Researcher: The target is primosomal replication protein N from an unclassified member of the Nitrosomonadales, possibly just one domain of it. The binder is an 87-residue minibinder.

Target sequence: MNNFSLEGEIVHLDSLRFTPAGLPVLGMRIKHQSKQSEAALSKTVNLEIEAVVIGKLTETGFKLGDKCLFHGFLEKRSLKSNQIIFHITQINK

Starting binder sequence: MEFVENMAKNVAKVLGKKVEIKEVSLIEKKGRTYIAALFEIDDDGKIKGFSVLIDLNDEDYRTSPILPFEEAKKELRKEVEEALENN

The two are predicted to dock like this:
């Protein structure tokens, strides 16, 4: 199972690109902050993650500052990369 | 049918614009193989483009955003040089 969800704010939007199949791809960076409990300790979590939407979802009309609950899966940018990309497949506002 | 022809056709459909293939190259060096392609978009009289570089060994690709055509061409040249130097 590879299901990942993150509530966050769009802090960067890339220009539109295309896959070799001709599907539109829109990259973005999502900033997240939350409070978590780990081993009975409270912590504040801050992160930014690189994300993409592909196909029809690119038509959503994303804007900088949009705050959403994003759903999808995680994958490496490429076989030789250690960078993780959040592939967004569903969005709740 | 070649992947490059299908890519041009599919992108043209998504954009509602005319897309032409301007360059296609098969590049082999040091046991690695790439396909490099450059596309031209006629955006209501403004000539734009984009590129793709496919790494057949790693089954991976890089694309450019839509740029003024000469910038897309330069970007493809740069991406090819970087790919060949890093492998």
């Amino acid at each position: 199972m590879n299901n990942f969800s993150l509530e966050g704010e769009i802090v960067h939007l890339d220009s539109l690109r295309f896959t070799p199949a001709g599907l539109p791809v829109l990259g973005m960076r999502i900033k997240h902050q939350s409070k978590q409990s780990e081993a009975a300790l409270s912590k504040t979590v801050n992160l930014e993650i690189e994300a993409v939407v592909i196909g029809k979802l690119t038509e959503t009309g994303f804007k900088l500052g949009d705050k959403c609950l994003f759903h999808g899966f995680l994958e490496k940018r490429s076989l030789k990369s250690n960078q993780i990309i959040f592939h967004i497949t569903q969005i709740n506002k | 049918m070649e992947f490059v022809e299908n890519m041009a056709k599919n992108v043209a459909k998504v954009l509602g614009k005319k897309v032409e293939i301007k360059e296609v190259s098969l590049i082999e060096k040091k046991g690695r193989t790439y396909i490099a392609a450059l596309f031209e978009i006629d955006d209501d009289g403004k000539i734009k483009g984009f590129s793709v570089l496919i790494d057949l060994n790693d089954e991976d690709y890089r694309t450019s955003p839509i740029l003024p055509f000469e910038e897309a061409k330069k970007e493809l040249r740069k991406e090819v040089e970087e790919a060949l130097e890093n492998n």

Where is the site?

Modeller: It spans the target's strands and connecting loops around Phe18 and Pro20, plus a separate loop from Arg77 to Lys80. The binder's first helix lies against Phe18 and its neighbours, its fourth strand runs alongside Arg17 to Pro20, and its loop residue Asp58 forms a salt bridge with target Lys80. Every structure and binding outcome here is a prediction, with no experimental measurement behind it.

Researcher: For binding, is Asn6 to Lys an improvement or a regression over the starting design?

Modeller: Neither; it is predicted to perform on par. Neither side chain at this first-helix position keeps a lasting hold on the target. Binder Asp60 gains a contact with target Ser78, to no evident benefit, so the starting sequence remains our working design.

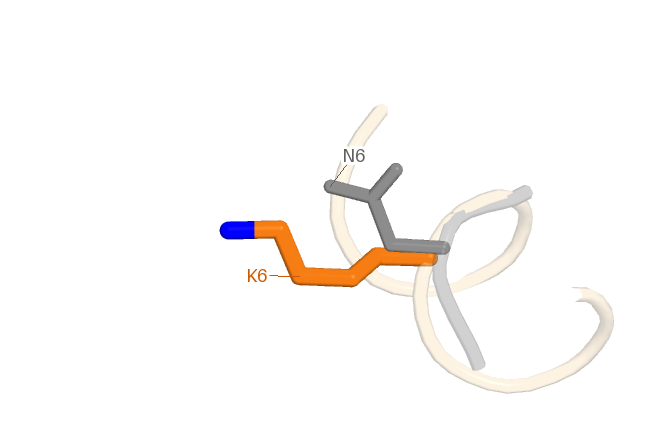
Asn6 to Lys, with the old side chain gray and the new one orange; target residues, blue in these close-ups, are too distant to appear here. Here and below, any dashes link polar atoms that lie close in one sampled model; the text follows the consensus of the predictions, so the two can differ.

Researcher: How does Tyr61 to Lys stack up against the working design?

Modeller: Far behind it in predicted binding. The tyrosine, in the fourth strand, rests against target Thr19 and Pro20. With lysine the complex cannot be placed reliably, so I can only infer that a flexible, charged chain is a poor replacement for the ring.

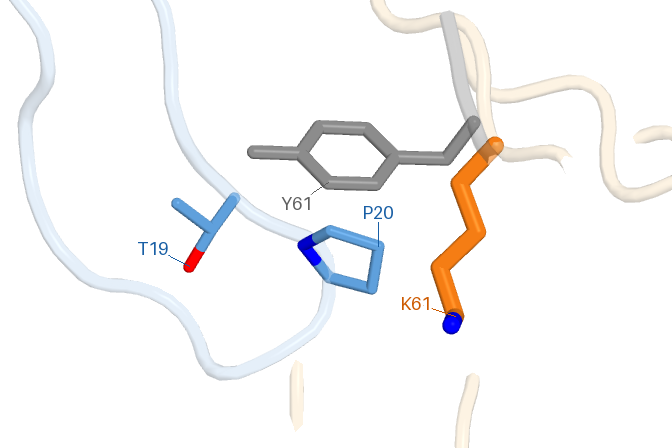
Tyr61 to Lys, with target Thr19 and Pro20.

Researcher: Is the Tyr61 to Glu design predicted to be the better binder?

Modeller: No, predicted worse. Glutamate still touches target Pro20 but loses Thr19. Packing also disappears between binder Val11 and target Gly22, and between binder Asp58 and target Lys80. A carboxylate probably covers this uncharged patch less well than a broad ring.

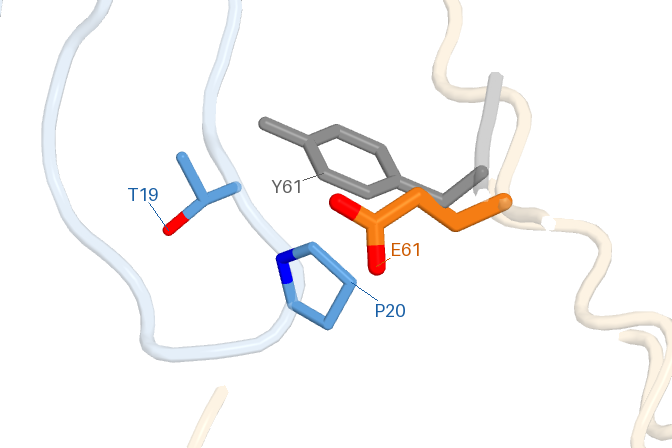
Tyr61 to Glu, with target Thr19 and Pro20.

Researcher: Does Thr63 to Ser favour or disfavour binding?

Modeller: It is predicted to favour binding, and joins the working design. Both residues make the same hydrogen bonds from the fourth strand: one from their backbone to target Arg17, another to the backbone of target Phe18. The difference appears at binder Asp58, which trades its salt bridge for hydrogen bonds to target Ser78 and the backbones of Leu79 and Lys80. Removing a methyl group may let the binder settle differently against that loop.

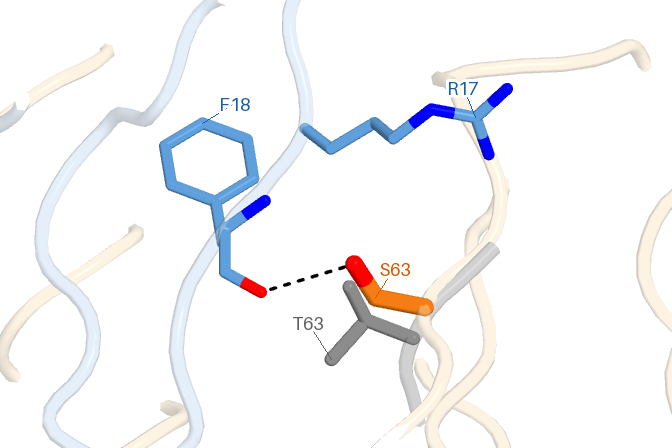
Thr63 to Ser, with target Arg17 and Phe18.

Researcher: Following Ser63 to Asp, how does the binder compare with the working design?

Modeller: It is expected to bind far worse. No dependable arrangement emerges, so the fate of serine's bonds to target Arg17 and Phe18 is unknown. A charge may be hard to accommodate so close to the target's backbone.

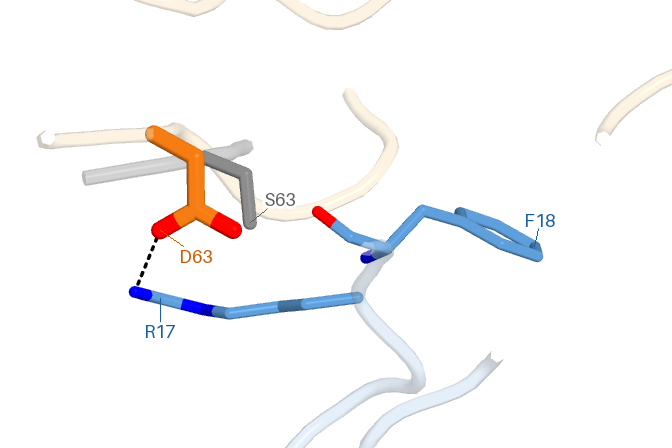
Ser63 to Asp, with target Arg17 and Phe18.

Researcher: Is Met7 to Gln an improvement or a regression?

Modeller: A predicted regression. Methionine, in the first helix, lies against target Phe18 and Pro20. Glutamine keeps Pro20 and hydrogen-bonds to the backbone of target Thr19, but loses Phe18. The polar bond apparently does not repay the lost nonpolar contact.

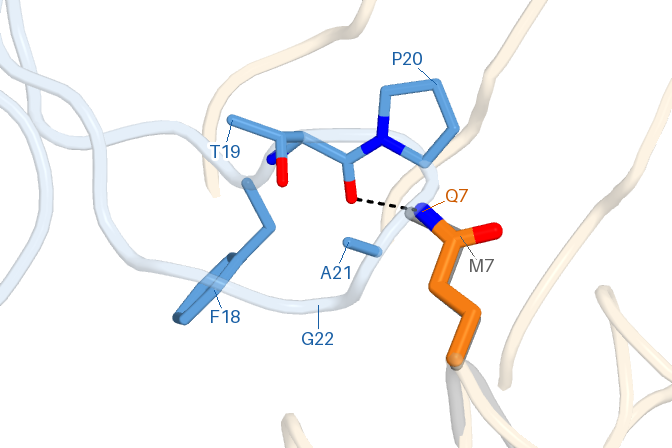
Met7 to Gln, with target Phe18 through Gly22.

Researcher: How does Asp58 to Ala stack up?

Modeller: Behind the working design, as modelled. Alanine still touches target Lys80, but the hydrogen bonds to Ser78, Leu79 and Lys80 go, as does a salt bridge from binder Asp60 to target Arg77. Even the bond between backbones is lost, suggesting that the aspartate side chain holds the two loops in register.

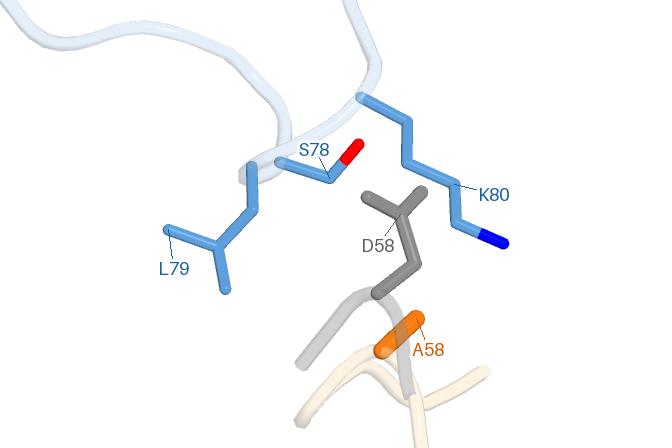
Asp58 to Ala, with target Ser78, Leu79 and Lys80.

Researcher: Is Arg62 to Ala predicted to give the better binder?

Modeller: No, predicted worse. This fourth-strand arginine sits near target Arg77, another positive charge, while alanine makes no persistent contact. Any repulsion is relieved, but binder Asp58 loses hydrogen bonds to target Ser78, Leu79 and Lys80. The arginine may support that arrangement indirectly.

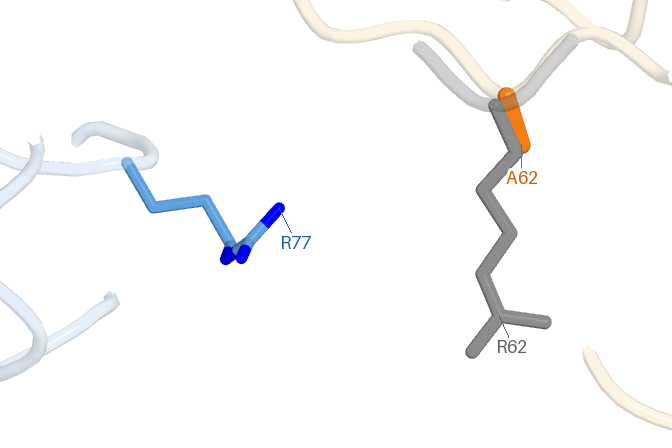
Arg62 to Ala, with target Arg77.

Researcher: Does Met7 to Tyr favour or disfavour binding?

Modeller: It disfavours binding in the prediction. Tyrosine touches target Thr19, Pro20 and Gly22, and replaces methionine's packing against Phe18 with a hydrogen bond to that residue's backbone. Binder Ser63 loses its own bond to that backbone, so the larger side chain may be displacing a useful interaction.

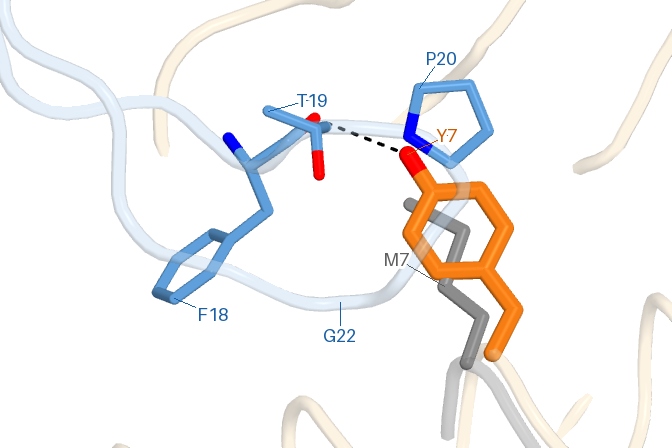
Met7 to Tyr, with target Phe18, Thr19, Pro20 and Gly22.

Researcher: Following Val11 to Phe, how does the binder compare?

Modeller: Its computed binding is far worse. Valine, in the first helix, fits against target Phe18 and Gly22, whereas phenylalanine keeps only Phe18. Binder Met7, Asn10 and Val14 lose their packing against target Phe18, Gly22 and Pro24, respectively, although binder Pro65 gains target Ser15. The ring probably wedges the helix away.

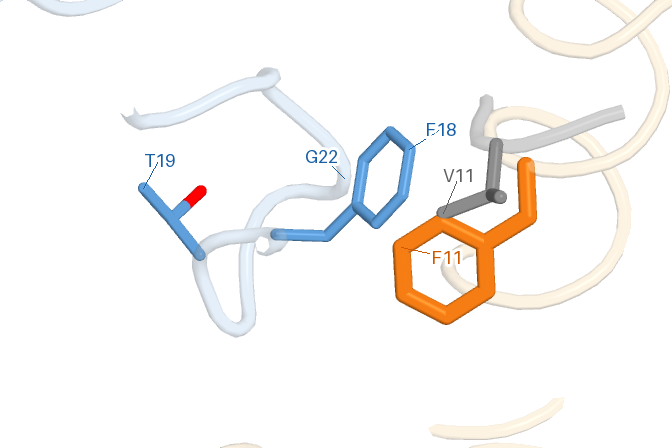
Val11 to Phe, with target Phe18, Thr19 and Gly22.

Researcher: Is Tyr61 to Arg an improvement or a regression?

Modeller: A large predicted regression. Tyrosine's fit against target Thr19 and Pro20 gives way to a complex too uncertain to interpret. Arginine's flat, charged tip seems unable to stand in for the aromatic ring.

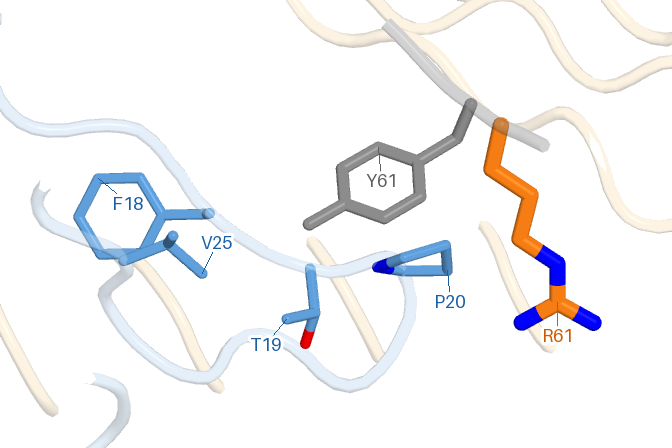
Tyr61 to Arg, with target Phe18, Thr19, Pro20 and Val25.

Researcher: And how does Tyr61 to Leu stack up?

Modeller: Far behind the working design in predicted binding, again without a trustworthy placement. Since leucine is nonpolar, charge cannot be the whole explanation at this position. Target Thr19 and Pro20 probably suit tyrosine's shape and reach, as aromatic rings often stack well against proline.

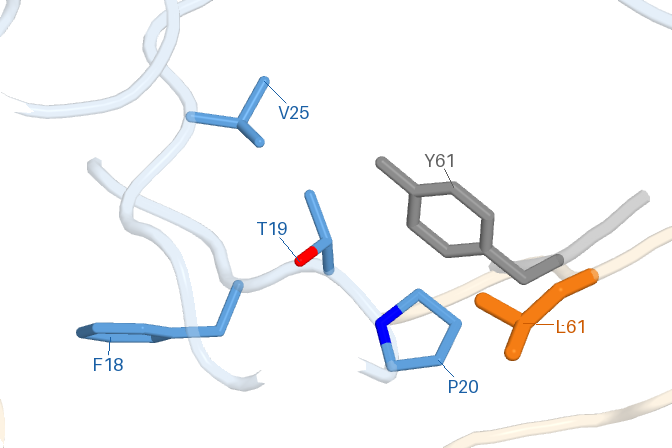
Tyr61 to Leu, with target Phe18, Thr19, Pro20 and Val25.

Researcher: Is the Met7 to Ala design predicted to be the better binder?

Modeller: Yes, predicted better, and the substitution joins Ser63 in the working design. Alanine gives up target Phe18 and Pro20 and touches Ala21 instead. In the binder's third strand, Phe50 now reaches target Phe18 and Val52 reaches Pro20. The small side chain seems to make room for these nonpolar neighbours, a gain not seen with glutamine or tyrosine.

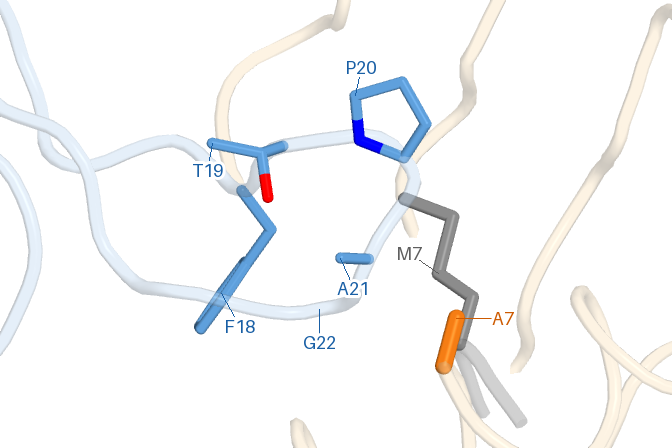
Met7 to Ala, with target Phe18 through Gly22.

Researcher: Does Asp58 to Ser favour or disfavour binding?

Modeller: It is predicted to disfavour binding. Aspartate's hydrogen bonds along target Ser78 to Lys80 give way to a glancing contact with Leu79, and binder Glu59 loses its contact with that leucine. A short hydroxyl side chain apparently cannot replace the carboxylate.

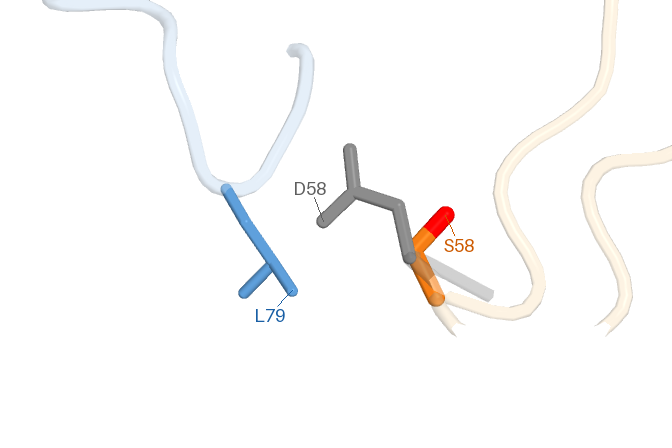
Asp58 to Ser near target Leu79, with the old binder overlaid on the new pose.

Researcher: Following Asp58 to Thr, how does the binder compare?

Modeller: It is expected to bind worse than the working design. Threonine rests against target Leu79, but makes none of aspartate's hydrogen bonds, and binder Glu59 again loses Leu79. Packing alone seems insufficient here.

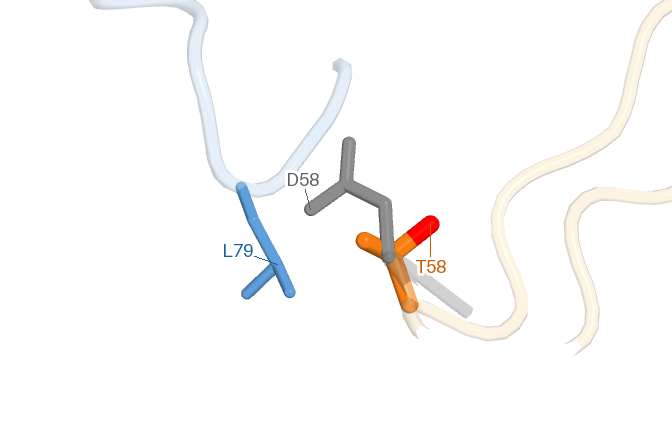
Asp58 to Thr near target Leu79, with the old binder overlaid on the new pose.

Researcher: Is Ile66 to Tyr an improvement or a regression?

Modeller: A large regression, as computed. This loop isoleucine leans on target Phe18, whereas tyrosine makes a backbone-to-backbone hydrogen bond with target Leu16 instead. Binder Asp58 regains its salt bridge to target Lys80 but loses its bonds to Ser78 and Leu79. The larger residue may shift the binder enough to disturb both parts of the site.

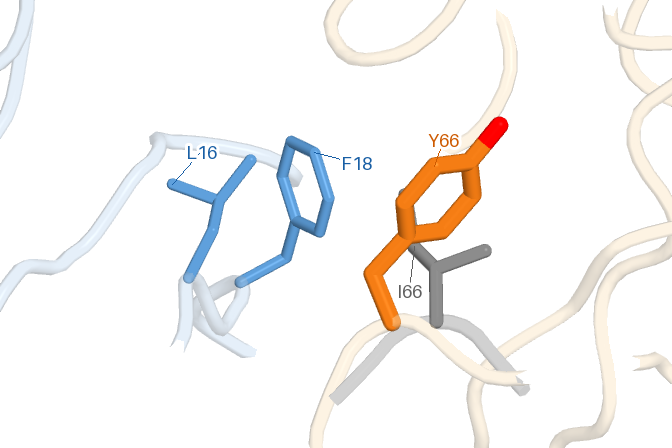
Ile66 to Tyr, with target Leu16 and Phe18.

Researcher: How does Pro65 to Gly stack up?

Modeller: Behind the working design in the prediction. Proline sits against target Arg17, while glycine only grazes Ser15, Leu16 and Arg17. The substitution removes contact surface and probably loosens the binder's loop.

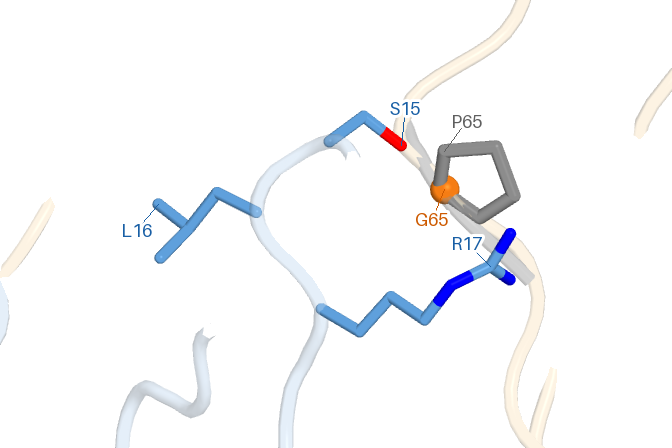
Pro65 to Gly, with target Ser15, Leu16 and Arg17.

Researcher: Is Ala7 to Leu predicted to give the better binder?

Modeller: No, predicted worse. Leucine contacts target Pro20 and Gly22 in place of Ala21, and binder Val52 loses Pro20. That fits the inference that bulk here keeps the third strand from the target.

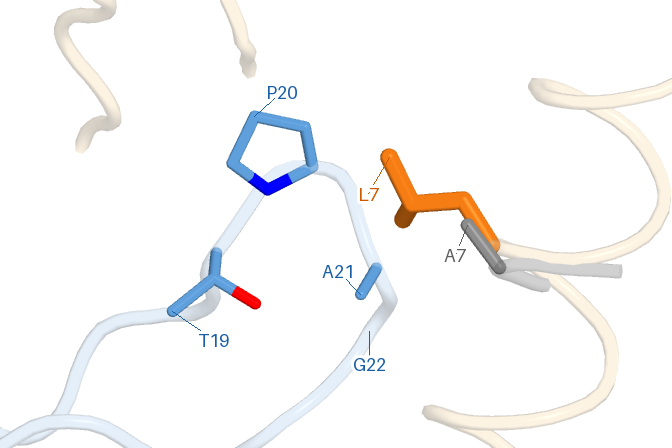
Ala7 to Leu, with target Thr19 through Gly22.

Researcher: Which design is best overall?

Modeller: The one carrying Thr63 to Ser and Met7 to Ala. It is predicted to bind far better than the starting design, and its interface is modelled with confidence.

Final binder sequence: MEFVENAAKNVAKVLGKKVEIKEVSLIEKKGRTYIAALFEIDDDGKIKGFSVLIDLNDEDYRSSPILPFEEAKKELRKEVEEALENN

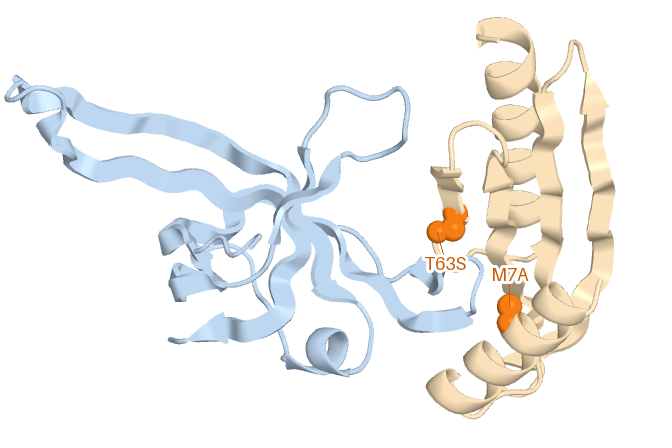
The final complex, with the target pale blue, the binder pale orange, and the substituted side chains Ala7 and Ser63 as orange spheres.

Researcher: What does this target want from a binder?

Modeller: The predictions favour a close nonpolar fit around target Phe18 and Pro20. Binder Val11, Val14, Leu15, Phe50 and Ile66 surround the phenylalanine, while Val52, Ile54 and Tyr61 meet the proline. Among the residues compared, they favour small alanine at binder position 7, aromatic tyrosine at 61, and branched aliphatic side chains at 11 and 66.

They also favour hydrogen bonds to the target's backbone. That means a small, neutral serine at binder position 63, with Pro65 nearby against target Arg17, and aspartate at 58 to engage target Ser78 to Lys80.

They argue against bulk at binder position 7, aromatic rings at 11 or 66, charged or aliphatic replacements at 61, aspartate at 63, glycine at 65, and small neutral residues at 58. They also favour keeping binder Arg62 despite the like charge nearby: judge each substitution by what happens across the whole interface, as well as by its own contacts.